Designing a minibinder against an SMP-30/gluconolactonase/LRE family protein

The target is an SMP-30/gluconolactonase/LRE family protein from Chloroflexota, or possibly one domain of it. Its binding site lies across several beta strands and nearby loops.

Target sequence: MEVAPLHTRVEKQIQTAAGEIVLESHGGFPKDESNLYLLGADGKVIWKAEKPDPRTLYSRIKLNDDYTLSTYTINGHLCELDLKTGKIISSSSLS

The starting minibinder has 65 residues: LPRRFYEFFYANLIEVVEAMEAGAEEEPLEVDRRVLRRMYRAGLRELPSEGARRRFERVARAILA

Co-folded model of the target and the binder:
Amino acid sequence: MEVAPLHTRVEKQIQTAAGEIVLESHGGFPKDESNLYLLGADGKVIWKAEKPDPRTLYSRIKLNDDYTLSTYTINGHLCELDLKTGKIISSSSLS
Amino acid sequence: LPRRFYEFFYANLIEVVEAMEAGAEEEPLEVDRRVLRRMYRAGLRELPSEGARRRFERVARAILA
């Protein structure tokens, strides 16, 4: 239940059957990593979310009822991610 | 955009404003303002009720101010 952050602070966490989804605050988080990840029951990282751009980080997330995550990055990419793999299913840019 | 993104946008923007009103040191991100502008372009038809639409308009004033 309690999550030790990788770099900054836990902004949001969502318990799912696949594990615990963690979003860390993007302020100060290294841009060469991902601030959105899934933890297993043993506390090990199962996946780190694929990013649509290597120079951005995620800001907001929502778990959908079809095993996907809706999210957007601080630089304006809207993404849906596969909950099992953390890979991008679809992506678009805000204009 | 899929309809669930507009529900997602609404929920996030409400949370931002509620945190601000509760005295948290939270401020809208620039991307939150871009999300809001996208919702206005779509015409707000994805909101679930008349009351939700009125609350959203108050949220918009707070974020765009």

Two binder helices meet a surface that includes the target's Arg60, Lys62, Tyr72 and Leu78. Each candidate makes one or more replacements in the current lead, the best binder so far. All structures and outcomes here are computed predictions, with no laboratory measurement behind them.

The first candidate is V35K, in the binder's second helix, where Val35 rests against the target's Tyr72. If this replacement is made, binding is predicted to be poorer. The model cannot place the binder with confidence, perhaps because a long, charged lysine is ill suited to this nonpolar contact.

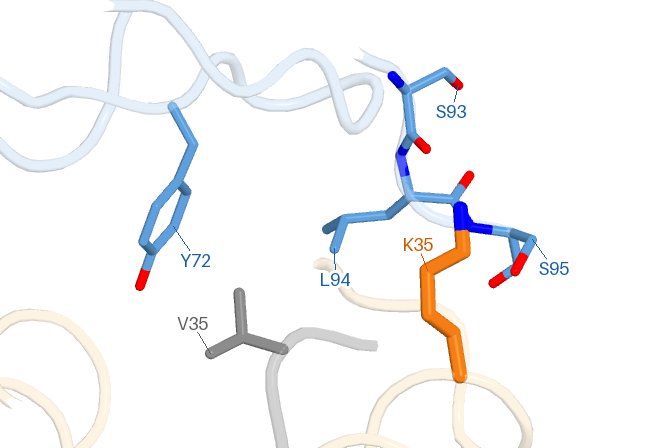
V35K overlaid on the earlier pose, with the old side chain gray, the new one orange, and target Tyr72, Ser93, Leu94 and Ser95 blue. These views use one predicted model apiece and draw its polar contacts as dashes; the text counts only contacts that most of the models share.

Y6F, F9H and N12R change the first helix. Binder Tyr6 has no steady partner, Phe9 touches target Tyr72 and Leu78, and binder Asn12 meets target Arg60. The trio appears detrimental to predicted binding, and no reliable pose emerges. Histidine may weaken a hydrophobic contact, or the new arginine may repel target Arg60, but the effects cannot be separated.

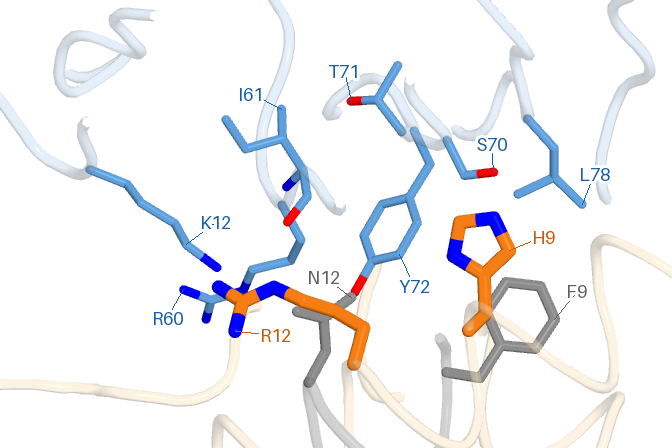
N12R and F9H near target Arg60, Tyr72 and Leu78.

L29E replaces a second-helix leucine that grazes target His26, Ser59 and Arg60. Its predicted affinity roughly equals that of the current lead, so the starting design stays. The glutamate hydrogen bonds to target His26 and Ser59, a gain that may be offset by the cost of stripping water from its charge.

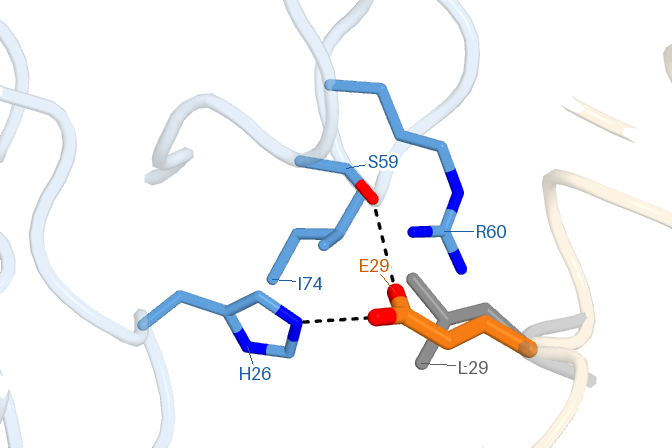
L29E with target His26, Ser59 and Arg60.

F8M changes a first-helix phenylalanine that spans two target strands, touching Arg60 through Lys62 and Ser70 through Tyr72. With this replacement, binding is expected to be far better, and the candidate becomes the current lead. Methionine keeps the contacts with target Lys62, Ser70, Thr71 and Tyr72. Elsewhere, binder Val16 reaches target Arg60, and binder Met39 reaches target Leu78. A flexible side chain probably lets both helices settle more comfortably than the rigid ring does.

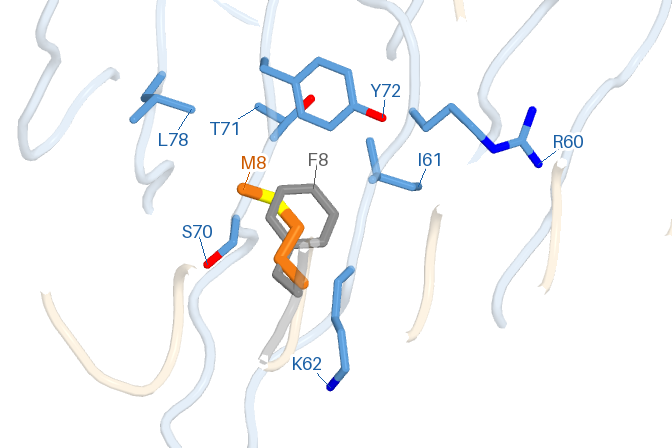
F8M among target Arg60, Lys62, Ser70, Thr71 and Tyr72.

R4N sits in the binder's opening loop, where Arg4 forms salt bridges with target Asp66 and Glu80, hydrogen bonds to Thr68 and leans on Asn64. The replacement appears harmful to modelled binding. Asparagine only brushes target Asn64. Binder Arg3 picks up target Asp66, but in this setting that seems too little to repay the lost network.

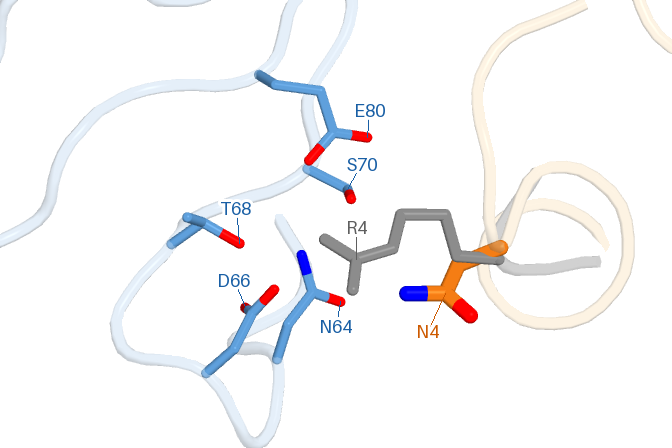
R4N with target Asn64, Asp66, Thr68 and Glu80.

E15Q, V16W and R38Y come together. Binder Glu15 pairs with target Lys12 and Arg60, binder Val16 touches that same arginine, and binder Arg38 lies against target Leu94 and hydrogen bonds to its backbone. The computed affinity trails the current lead's by a wide margin. In a shifted pose, glutamine offers only a hydrogen bond to target Lys12, tryptophan hardly reaches Arg60, and tyrosine touches Leu94 without the backbone bond. Any of these losses could contribute.

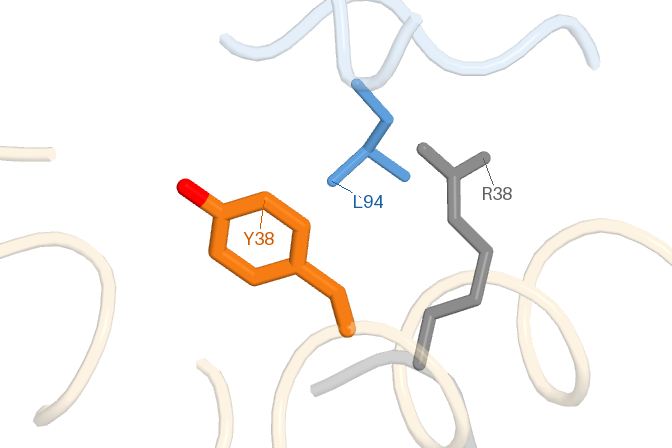
R38Y beside target Leu94, with the old binder overlaid on the new pose.

N12F replaces the first-helix asparagine that rests on target Arg60. If it is made, binding is predicted to be far poorer. The ring touches target Arg60 and Tyr72, but the binder moves: its Met8 leaves target Thr71 and Tyr72, and its Glu15 loses the salt bridge to target Arg60. On this lead, making room for the ring seems to cost more than it returns.

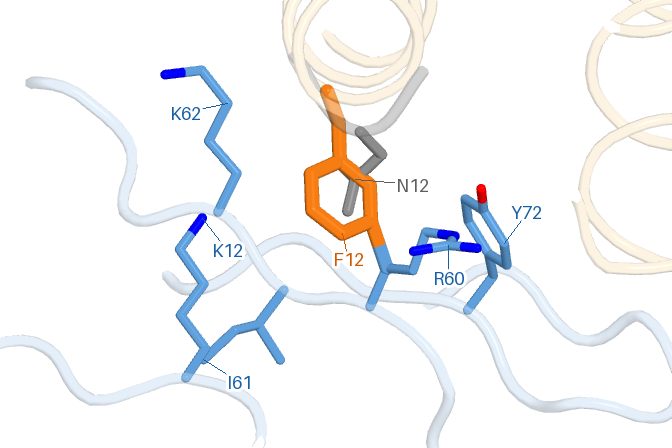
N12F near target Arg60, Lys62 and Tyr72.

E15D, P28W and M39Y involve both helices. Binder Glu15 bridges target Lys12 and Arg60, binder Pro28 touches target Gly27, and binder Met39 covers target Tyr72 and Leu78. The set appears strongly detrimental to predicted binding. The pose shifts, and although tryptophan adds contact with target His26, aspartate pairs only with Lys12 and tyrosine merely skims Leu78 and Leu94. A shorter acid and looser hydrophobic packing are both plausible causes.

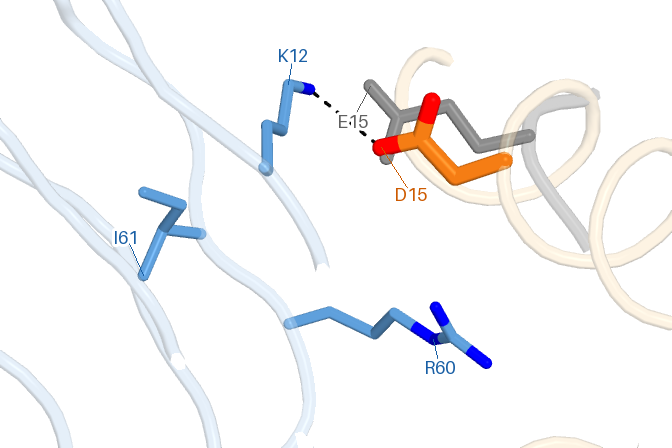
E15D with target Lys12, Arg60 and Ile61.

In A11F, E15Y and L36F, the outgoing alanine touches target Lys62, the glutamate holds Lys12 and Arg60, and the leucine grazes Tyr72. The modelled affinity falls far short of the current lead's. The binder shifts, its Phe11 still touches target Lys62, and neither of the other new residues finds a steady partner. Losing the glutamate's salt bridges may matter, though this candidate does not isolate it.

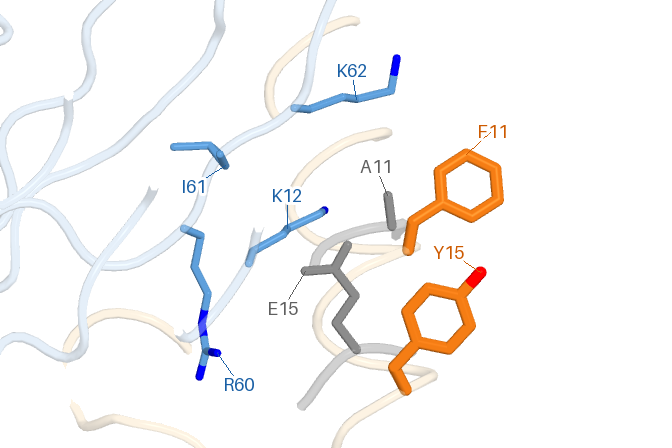
E15Y and A11F near target Lys12, Arg60 and Lys62.

Another candidate combines R4N, N12F and A19E. Binder Arg4 pairs with target Asp66 and Glu80, binder Asn12 touches target Arg60, and Ala19, in the binder's first helix, has no steady contact. With all three, binding is expected to be far better, and this becomes the current lead.

Binder Asn4 now hydrogen bonds to target Asn64 and Ser70, while binder Phe12 lies across target Arg60, Ile61, Lys62 and Tyr72. Binder Met8 trades target Lys62 and Tyr72 for Leu78. The new Glu19 forms a salt bridge with target Arg60, despite the like charge of target Glu11 nearby. Since R4N and N12F each fare worse alone, the replacements evidently depend on their company. The added salt bridge may steady a pose that suits the other two, but A19E is not tested by itself.

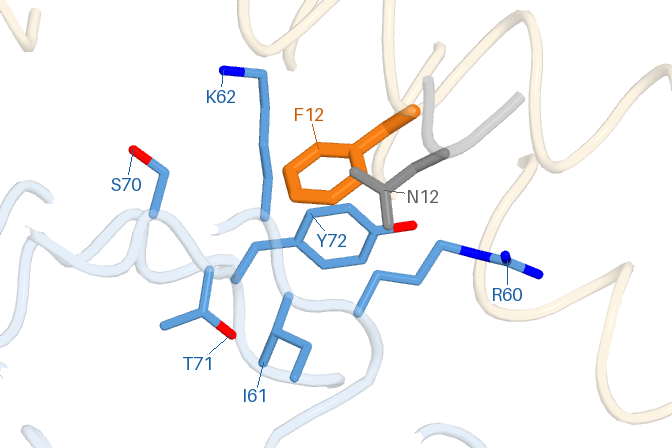
N12F among target Arg60, Ile61, Lys62 and Tyr72.

E25D shortens a binder loop glutamate that has no steady target contact. It appears highly detrimental to computed binding, and the binder's placement becomes uncertain. The contacts do not explain this result.

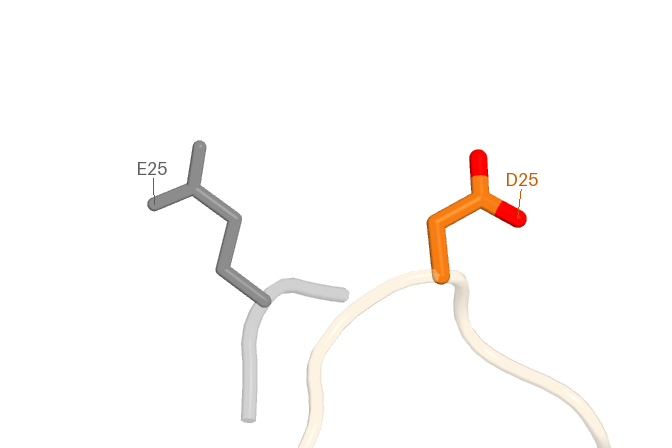
E25D overlaid on the earlier pose, with no target residue close enough to draw.

P28E replaces a second-helix proline that now has no lasting contact with the target. The predicted affinity about matches that of the current lead, which is kept. Binder Arg45 gains a hydrogen bond to target Ser95, but the glutamate itself finds no partner, which may be why it matters little.

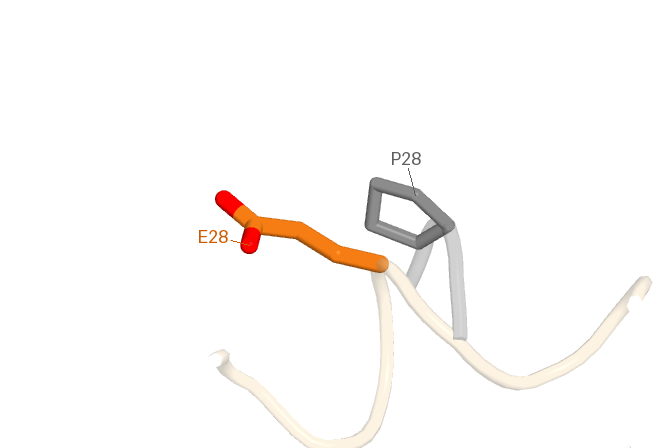
P28E, with no target residue near enough to show.

V35I adds one carbon to the binder valine resting on target Tyr72. If it is made, binding is predicted to be much poorer. Isoleucine touches target Tyr72 and Leu94, but the pose shifts and binder Asn4 loses its hydrogen bonds. Together with V35K, this suggests a spot with little room for anything larger than valine.

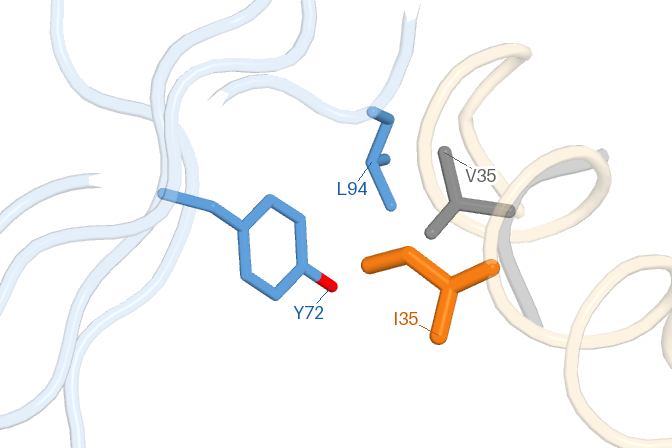
V35I with target Tyr72 and Leu94, the old binder overlaid on the new pose.

E7R reverses the charge of a first-helix glutamate that lightly touches target Lys62. It appears very damaging to modelled binding. No dependable pose is found, so repulsion between the new arginine and that lysine is only a possible explanation.

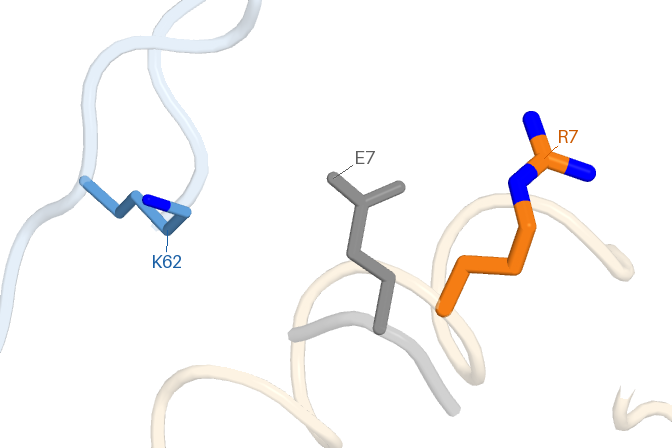
E7R beside target Lys62.

R45E reverses a charge in the second helix, where binder Arg45 just brushes target Ser95. The expected affinity lags far behind the current lead's. The glutamate has no steady partner, and the binder shifts, losing contacts made by its opening loop. So faint an original contact does not account for so large an effect.

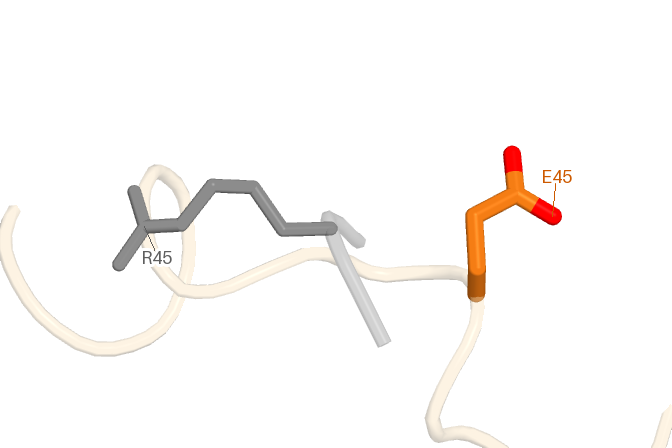
R45E with the old binder overlaid on the new pose and no target residue in range.

F5H changes a first-helix phenylalanine lying against target Leu78. With this replacement, binding is predicted to be far poorer. Histidine still touches the leucine, but the pose moves. Binder Arg3 gains salt bridges to target Asp66 and Glu80, while binder Pro2 and Asn4 lose their contacts. A smaller, more polar ring is probably a weaker partner for leucine.

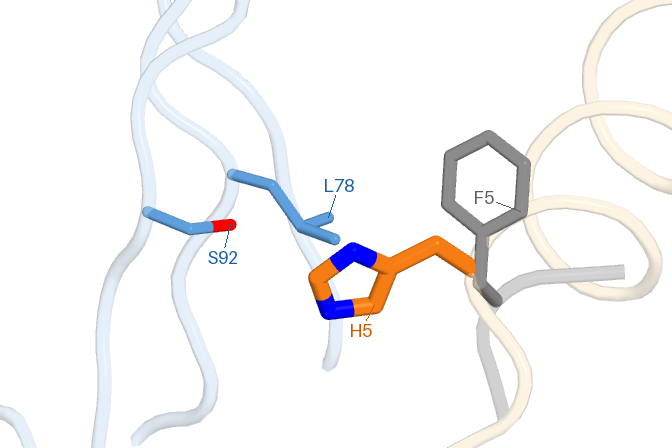
F5H with target Leu78 and Ser92.

The best design overall carries R4N, F8M, N12F and A19E, and is predicted to bind far better than the start, with a confidently modelled interface: LPRNFYEMFYAFLIEVVEEMEAGAEEEPLEVDRRVLRRMYRAGLRELPSEGARRRFERVARAILA

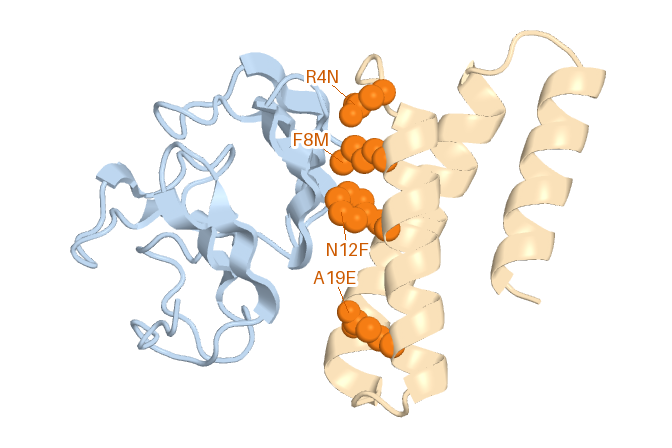
The whole final complex, with the target pale blue, the binder pale orange and the side chains that differ from the start as orange spheres.

The predictions favor a closely fitted hydrophobic center over the target's Tyr72 and Leu78. On the binder, that means phenylalanine at 5, flexible methionine at 8, small valine at 35 and, less certainly, methionine at 39. Phenylalanine at 12 and a hydrogen-bonding asparagine at 4 are favored as a package with glutamate at 19.

Around that center, the favored design meets the target's positive charges with acids. Binder Glu15, Glu19 and Asp32 surround target Arg60, and the first of these also reaches target Lys12. Binder Arg38 hydrogen bonds to the target backbone at Asn75, Leu94 and Ser95. These roles are inferred from contacts and grouped replacements.

The predictions disfavor larger side chains at binder position 35, histidine at 5, and either R4N or N12F alone. They also argue against reversing the charges at 7 and 45 or shortening the glutamate at 25, even though those positions make little or no contact with the target.